Client: This site on a bacterial isochorismatase family protein mixes greasy helical surface with acidic side chains, and burying the first risks stripping water from the second. How does a nanobody cope?

The target sequence is: MELEGLLPRGTTALVVVDIQEKLFPHVQQGEKILANSLKVIEFCKRLEIPILVTEQYPKGLGASLPVVKEALGDEYRPIPKTAFSCFGEPEFVTALEELDVETLVLIGIETHVCVLQTALVGMAGDYDIMVLADCVSSRDTLNHELGLRRLGDEGALIGSSEMFFYEMLVAAKTDDHKAVFDLLK

The starting nanobody is: QVQLVESGGGLVQTGGSLRLSCAASGRTKMIATMGWFRQAPGKEREFVSSINLKDGSTFYANSVKGRFTISRDNAKNTVYLQMNSLKAEDTAVYYCAALVDAEYFSTDASRYAYWGQGTQVTVSS

This is the structural model for those sequences.
């Protein structure tokens, strides 16, 4: 059952976009957005929120960062792509359809390329999109800022990892809240 | 989710014509291109034709160029394949398929995310 106005926990999936060895060292605030992203991944694992993972051209750009692979564990089933939008890869579309979700929460890189284009195509397909601004980045600060602005202008929800955590939890002192309490600062 | 439903298949004599339809429903706005593949018994699926839904560009396999015409009705989320001058080698199950995202077209079946169940076309002498 989904609460009106809040993100619908039962039909939400996390999409981890292209957090890869040869891309990630070049983004702004990488340490901070990585720490936040790892918390989001762990939160989703503990609460059984589905996770999809993509990698852009991994033969040339490397696999996901080792710390991201470790955090995902059994959920690390990367979908390789050469399209910038994740939707341009049929394997992603098939995996997403099997989850039967309506809302996608996006983290990863780059804000103004793969994250942006995934969100735009997803909204065209009537998905609700939330982008966690403290879990996305780009190599250039202006592109990151313009990416977030474009996303918001096109109707994506721009939020933070903490907003996401509390919207999924809804209330304190539940079993879910207890299960993830150490992640909430 | 996108569903594709083909119709219009059947039995026709050599030299005859058929018109296939493929109606798309669901999350259709993210579909960039729709097209047709066919599979004869014992063969792999092969590209027949496609149409880009945004700009109307069309592509045809050499074996059908000049005989088949693909068209669209975006208001109905439907594409059509007009098949004229049919030959025995056109006998196959015809599948509608959809590309998501901005990929302009592809003759590679593995690039298409959505498929219909197929409609049989049989061309008899």
């Amino acid at each position: 059952m989904e609460l009106e106005g809040l993100l619908p926990r039962g039909t939400t999936a996390l999409v981890v976009v292209d957090i890869q060895e040869k891309l990630f060292p070049h983004v702004q605030q990488g340490e901070k957005i990585l720490a936040n992203s790892l918390k989001v991944i762990e939160f989703c694992k503990r609460l059984e929120i589905p996770i999809l993972v993509t990698e852009q051209y991994p033969k040339g750009l490397g696999a996901s960062l080792p710390v991201v692979k470790e955090a995902l564990g059994d959920e690390y089933r990367p979908i390789p792509k050469t399209a910038f939008s994740c939707f341009g890869e049929p394997e992603f579309v098939t995996a997403l359809e099997e989850l039967d979700v309506e809302t996608l929460v996006l983290i990863g890189i780059e804000t103004h390329v793969c994250v942006l284009q995934t969100a735009l195509v997803g909204m065209a397909g009537d998905y609700d999109i939330m982008v966690l601004a403290d879990c996305v980045s780009s190599r250039d600060t202006l592109n990151h800022e313009l990416g977030l602005r474009r996303l918001g202008d096109e109707g994506a929800l721009i939020g933070s990892s903490e907003m996401f955590f509390y919207e999924m939890l809804v209330a304190a002192k539940t079993d879910d809240h207890k299960a993830v309490f150490d992640l909430l600062k | 989710q996108v569903q594709l439903v083909e119709s219009g298949g059947g039995l026709v004599q050599t030299g005859g014509s058929l018109r296939l339809s493929c109606a798309a429903s669901g999350r259709t706005k993210m579909i960039a291109t729709m097209g047709w593949f066919r599979q004869a018994p014992g063969k792999e699926r092969e590209f027949v034709s496609s149409i880009n839904l945004k700009d109307g560009s069309t592509f045809y396999a050499n074996s059908v160029k000049g005989r088949f015409t693909i068209s669209r009705d975006n208001a109905k989320n439907t594409v059509y394949l007009q098949m004229n001058s049919l030959k025995a080698e056109d006998t196959a199950v015809y599948y509608c398929a959809a590309l998501v995202d901005a990929e302009y077209f592809s003759t590679d079946a593995s690039r298409y995310a959505y498929w219909g169940q197929g409609t049989q076309v049989t061309v008899s002498s």

Consultant: Comparing replacements helps answer that. All structures and changes in binding here come from computation, not measurement. Numbering runs sequentially along each chain, with no antibody scheme.

Client: Each step builds on the best design so far, and I name replacements by nanobody position. What do M30->H and R111->Y do together?

Consultant: The pair is predicted to be damaging. In the starting design, M30 in CDR1 rests against the target's F87 and G125, while R111 in CDR3 hydrogen-bonds to the backbone of target G88 and forms a salt bridge with E89. Histidine is more polar than methionine and tyrosine lacks arginine's charge, so either could be responsible. The variant has no reliable placement to settle it.

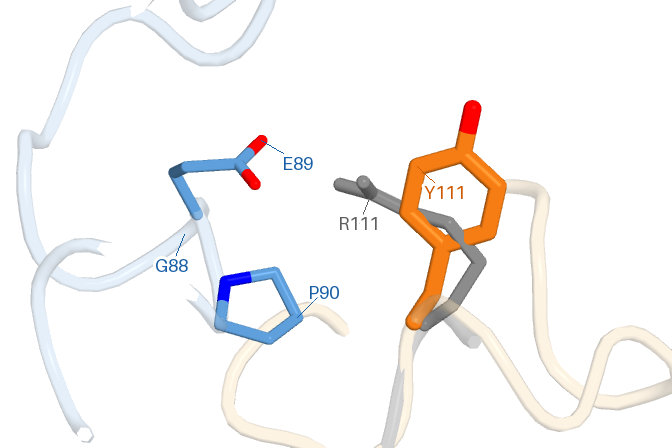
R111->Y is overlaid on the earlier pose near target G88, E89 and P90, with the old side chain gray, the new one orange and target residues blue. The close-ups each come from a single predicted structure, whose polar contacts are dashed; a bond that most other predictions lack is treated as absent in the text.

Client: What about K29->G?

Consultant: Computed binding goes up, and G29 is carried forward. This CDR1 lysine only grazes the target's A124, and glycine grazes A124 and G125. Such faint contacts explain little, but glycine may let the loop settle more comfortably against the end of that helix.

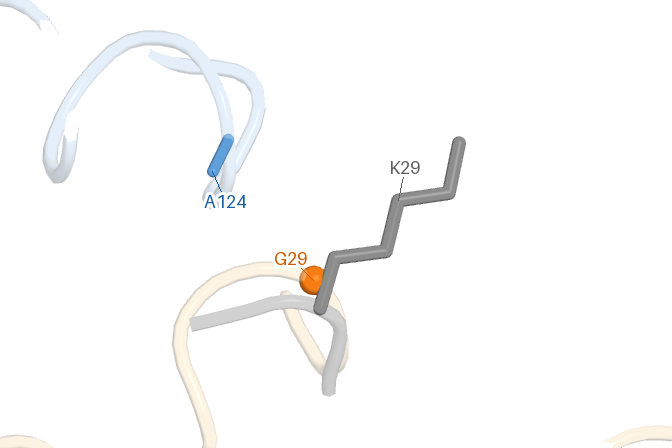
K29->G is shown beside target A124.

Client: And R27->K with V100->P?

Consultant: Together they are predicted to be strongly deleterious. R27 in CDR1 hydrogen-bonds to the backbone of the target's V101, G125 and D126 and lies against G125 and Y127. The nanobody's V100, in CDR3, contacts target F87. Lysine keeps the charge but lacks arginine's broad fan of hydrogen-bond donors, and proline restricts the backbone. With no dependable pose for the variant, the blame cannot be divided.

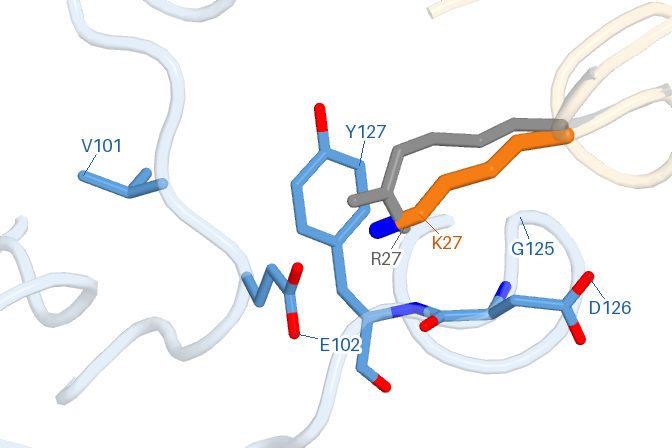
R27->K is overlaid on the earlier pose near target V101, G125, D126 and Y127.

Client: How does M30->V fare?

Consultant: It is computed to be unfavorable. Valine still meets the target's F87 but trades G125 for V121. Both side chains are hydrophobic, so the likely shortcoming is valine's smaller size and reach.

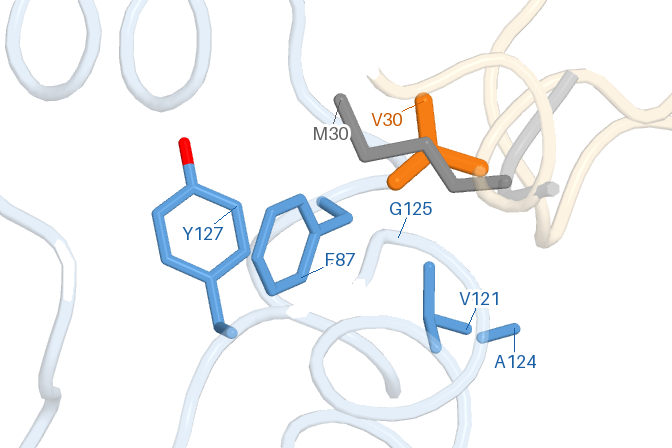
M30->V is shown with target F87, V121 and G125.

Client: What happens with D101->G and Y114->K, both in CDR3?

Consultant: The modelled interface improves, and both replacements stay. Y114 contacts the target's V93 and E97 and hydrogen-bonds to E97. Lysine gives up V93 but forms a salt bridge with E97, while the nanobody's V100 picks up V93. D101 sits against target G88, whereas glycine only brushes F87, G88 and V121. Removing an acid and adding a base plausibly suits this acidic surface, though neither replacement can be credited alone.

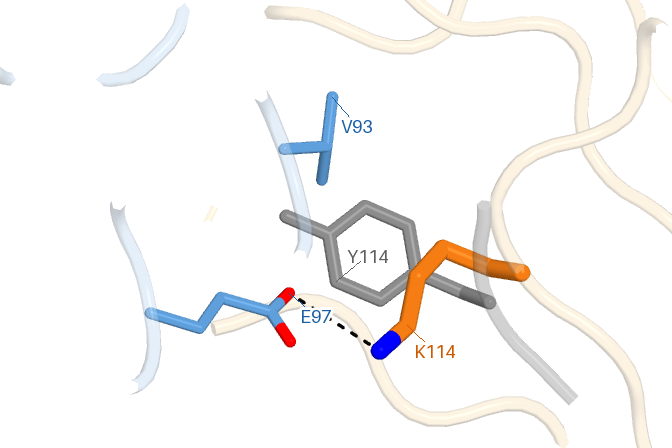
Y114->K is shown with target V93 and E97.

Client: What of G29->N with Y112->F?

Consultant: Computed binding goes down sharply. N29 retains a faint touch on the target's A124 and loses the one on G125. Position 112 in CDR3 skims target P90 with either ring. These contacts do not explain so large a drop, which might reflect loop shape after losing the glycine or the tyrosine hydroxyl.

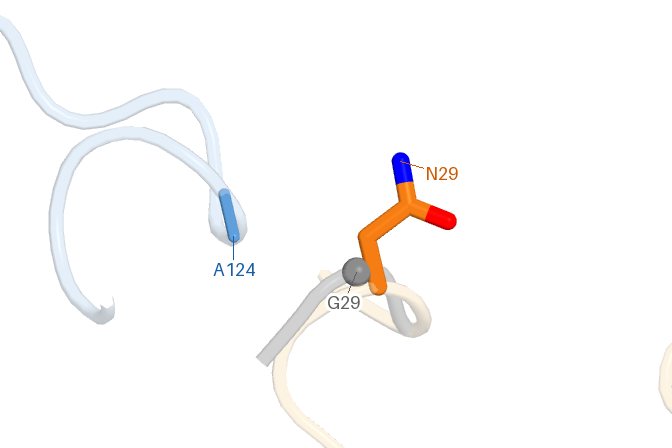
G29->N is shown beside target A124.

Client: And S110->Y?

Consultant: That is predicted to be neutral, so serine stays. Both residues at this CDR3 position make only glancing contact with the target's P90, and the added ring apparently finds nothing to cover.

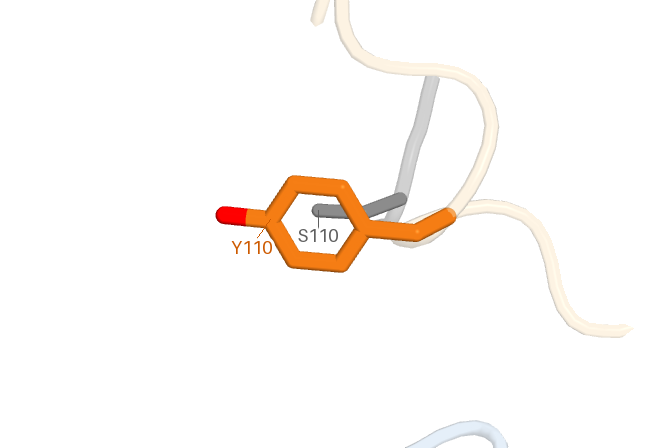
S110->Y is shown with no target residue near enough to draw.

Client: How about V100->A with K114->H?

Consultant: The modelled interface deteriorates. Position 100 leaves the target's F87 and V93 for G88 and P90. H114 contacts V93 and hydrogen-bonds to E97, but the salt bridge is gone, as expected for a mostly uncharged side chain. The nanobody's G101 gains a backbone-to-backbone hydrogen bond with target F87, which evidently does not compensate. Either replacement could carry the cost.

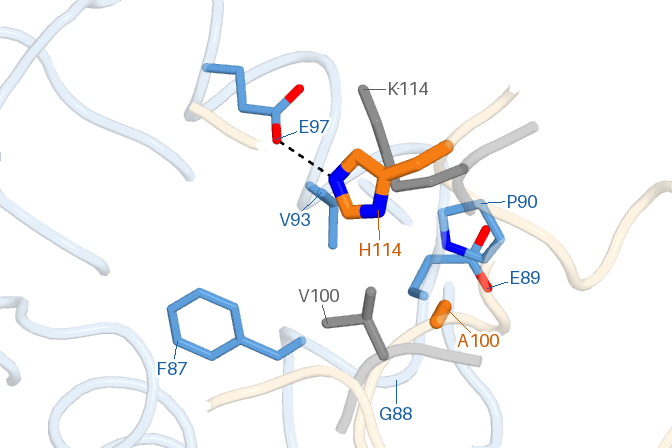
V100->A and K114->H are shown with target F87, G88, P90, V93 and E97.

Client: What do M30->I and A109->E do?

Consultant: The pair is predicted to be tolerated, with no real gain, and is not kept. Isoleucine contacts the target's F87 and V121, as valine does, in place of F87 and G125. Position 109 in CDR3 has no lasting target contact either way. Isoleucine's extra carbon may fill the space better than valine does, although the second replacement clouds that comparison.

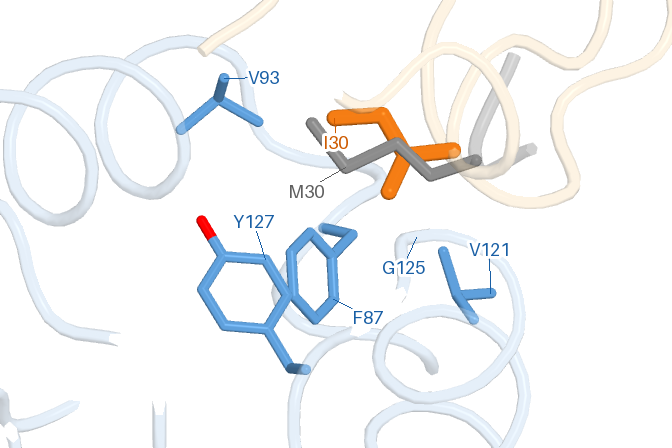
M30->I is shown with target F87, V121 and G125.

Client: What if G29->K restores the original residue?

Consultant: The reversal is computed to be unfavorable. Lysine brushes only the target's A124, and the nanobody's R27 loses its hydrogen bond to the backbone of target D126. This suggests that glycine helps indirectly, by letting the loop position R27.

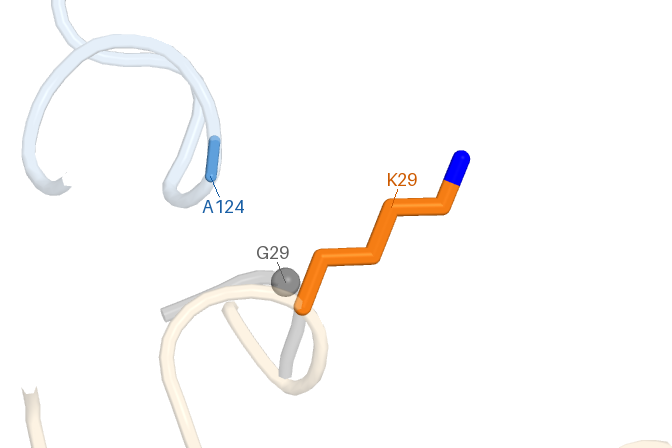
G29->K is shown beside target A124.

Client: And R27->N?

Consultant: It is predicted to be severely damaging. Asparagine keeps the contact and backbone hydrogen bond with the target's G125, but loses the bond to D126 and the contact with Y127. A short, neutral amide probably cannot span backbone oxygens and reach an aromatic ring as arginine does.

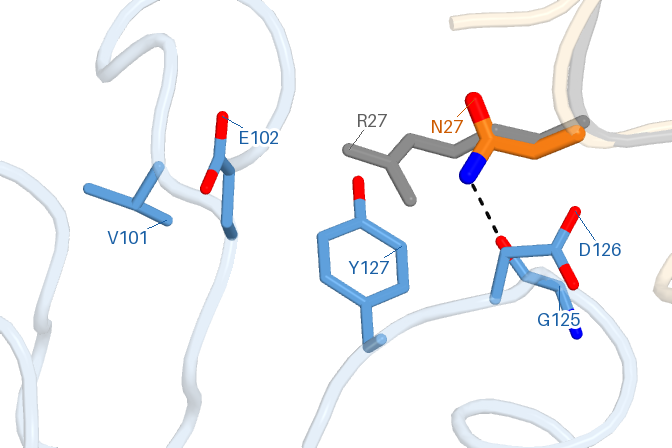
R27->N is shown with target G125, D126 and Y127.

Client: What does E103->P do?

Consultant: This step is predicted to be beneficial, and P103 joins the best design so far. The CDR3 glutamate just grazes the target's G88, and proline makes no persistent contact, but the nanobody's R111 now also leans on target P90. Proline may steady the loop, or removing an acid may ease repulsion from the target.

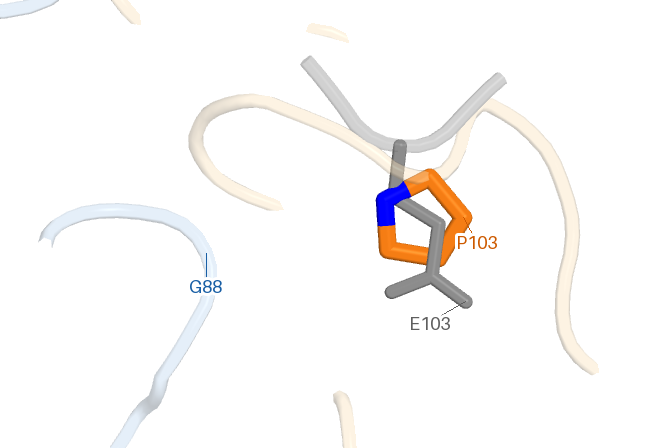
E103->P is shown beside target G88.

Client: How does M30->W fare?

Consultant: Computed binding goes down steeply. Tryptophan contacts the target's V93 instead of F87 and G125. The nanobody's R27 also loses its hydrogen bond to the backbone of target V101, and R111 loses its contact with P90. The rigid double ring seems too bulky for methionine's place, disturbing both loops.

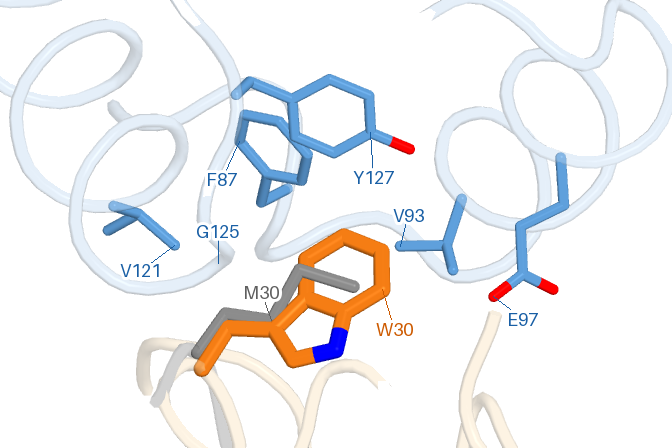
M30->W is shown with target F87, V93 and G125.

Client: What about V100->A on its own?

Consultant: The modelled interface deteriorates greatly. Valine sits firmly against the target's F87 and V93, while alanine only skims those and G88. The nanobody's M30 also loses target G125. Valine's two methyl groups appear to fill a hydrophobic gap that alanine leaves open, which may also explain the loss when it is paired with K114->H.

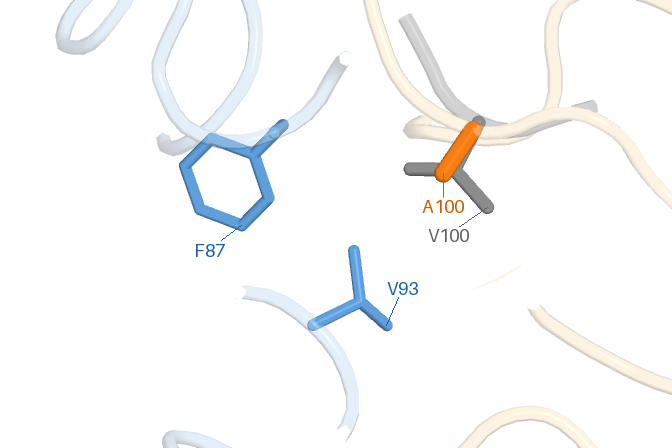
V100->A is shown with target F87 and V93.

Client: And R111->F?

Consultant: It is predicted to be deleterious. The hydrogen bond to the target's G88 backbone and the salt bridge with E89 both vanish, and the contact with P90 becomes faint. Phenylalanine offers neither charge nor hydrogen-bond donors, and the earlier tyrosine also lacks the charge, so this spot seems to favor a cation over a ring.

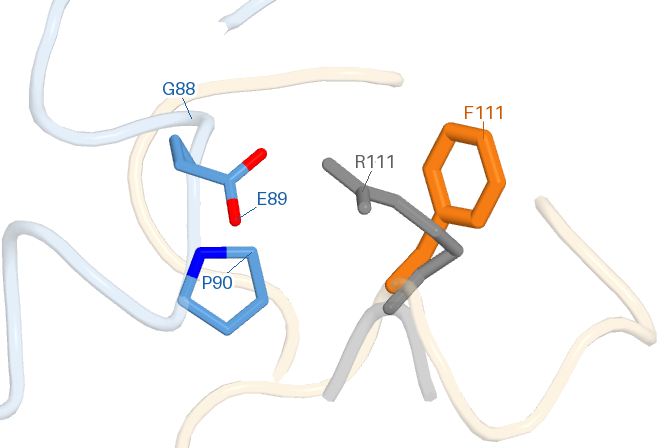
R111->F is shown with target G88, E89 and P90.

Client: Which design comes out best overall?

Consultant: The one carrying K29->G, D101->G, E103->P and Y114->K. Its predicted binding is far better than that of the start, with moderate confidence in the modelled interface.

Its sequence is: QVQLVESGGGLVQTGGSLRLSCAASGRTGMIATMGWFRQAPGKEREFVSSINLKDGSTFYANSVKGRFTISRDNAKNTVYLQMNSLKAEDTAVYYCAALVGAPYFSTDASRYAKWGQGTQVTVSS

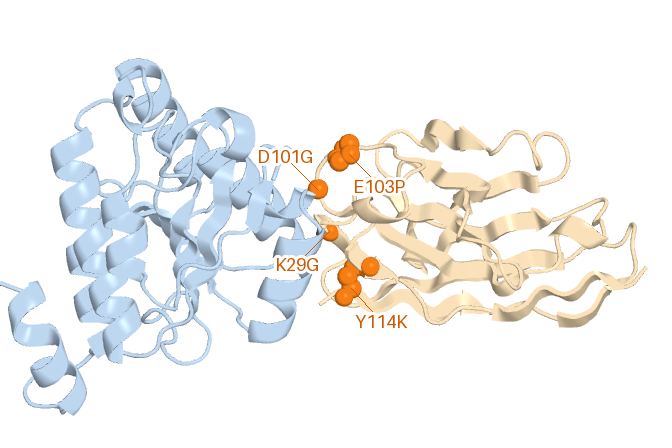
The final complex shows the target in pale blue, the nanobody in pale orange and side chains that differ from the start as orange spheres.

Client: So what does this target want from a binder?

Consultant: The predictions favor a closely fitted hydrophobic center with positive charges around it. The nanobody's M30 and V100 cover the target's F87, with M30 reaching G125 and V100 reaching V93, while A113 lies against P90 and V93. Around them, nanobody R27 bonds to the backbone of target V101, G125 and D126, R111 engages G88 and E89, and K114 pairs with E97, which framework residue Q1 also contacts. Glycine at nanobody position 29 and proline at 103 seem to help indirectly. The evidence for G101 and K114 is shared, since they arrive together.

The predictions argue against shrinking the side chain at nanobody position 30 or 100, putting tryptophan at 30, restoring lysine at 29, or trading either arginine for an uncharged residue.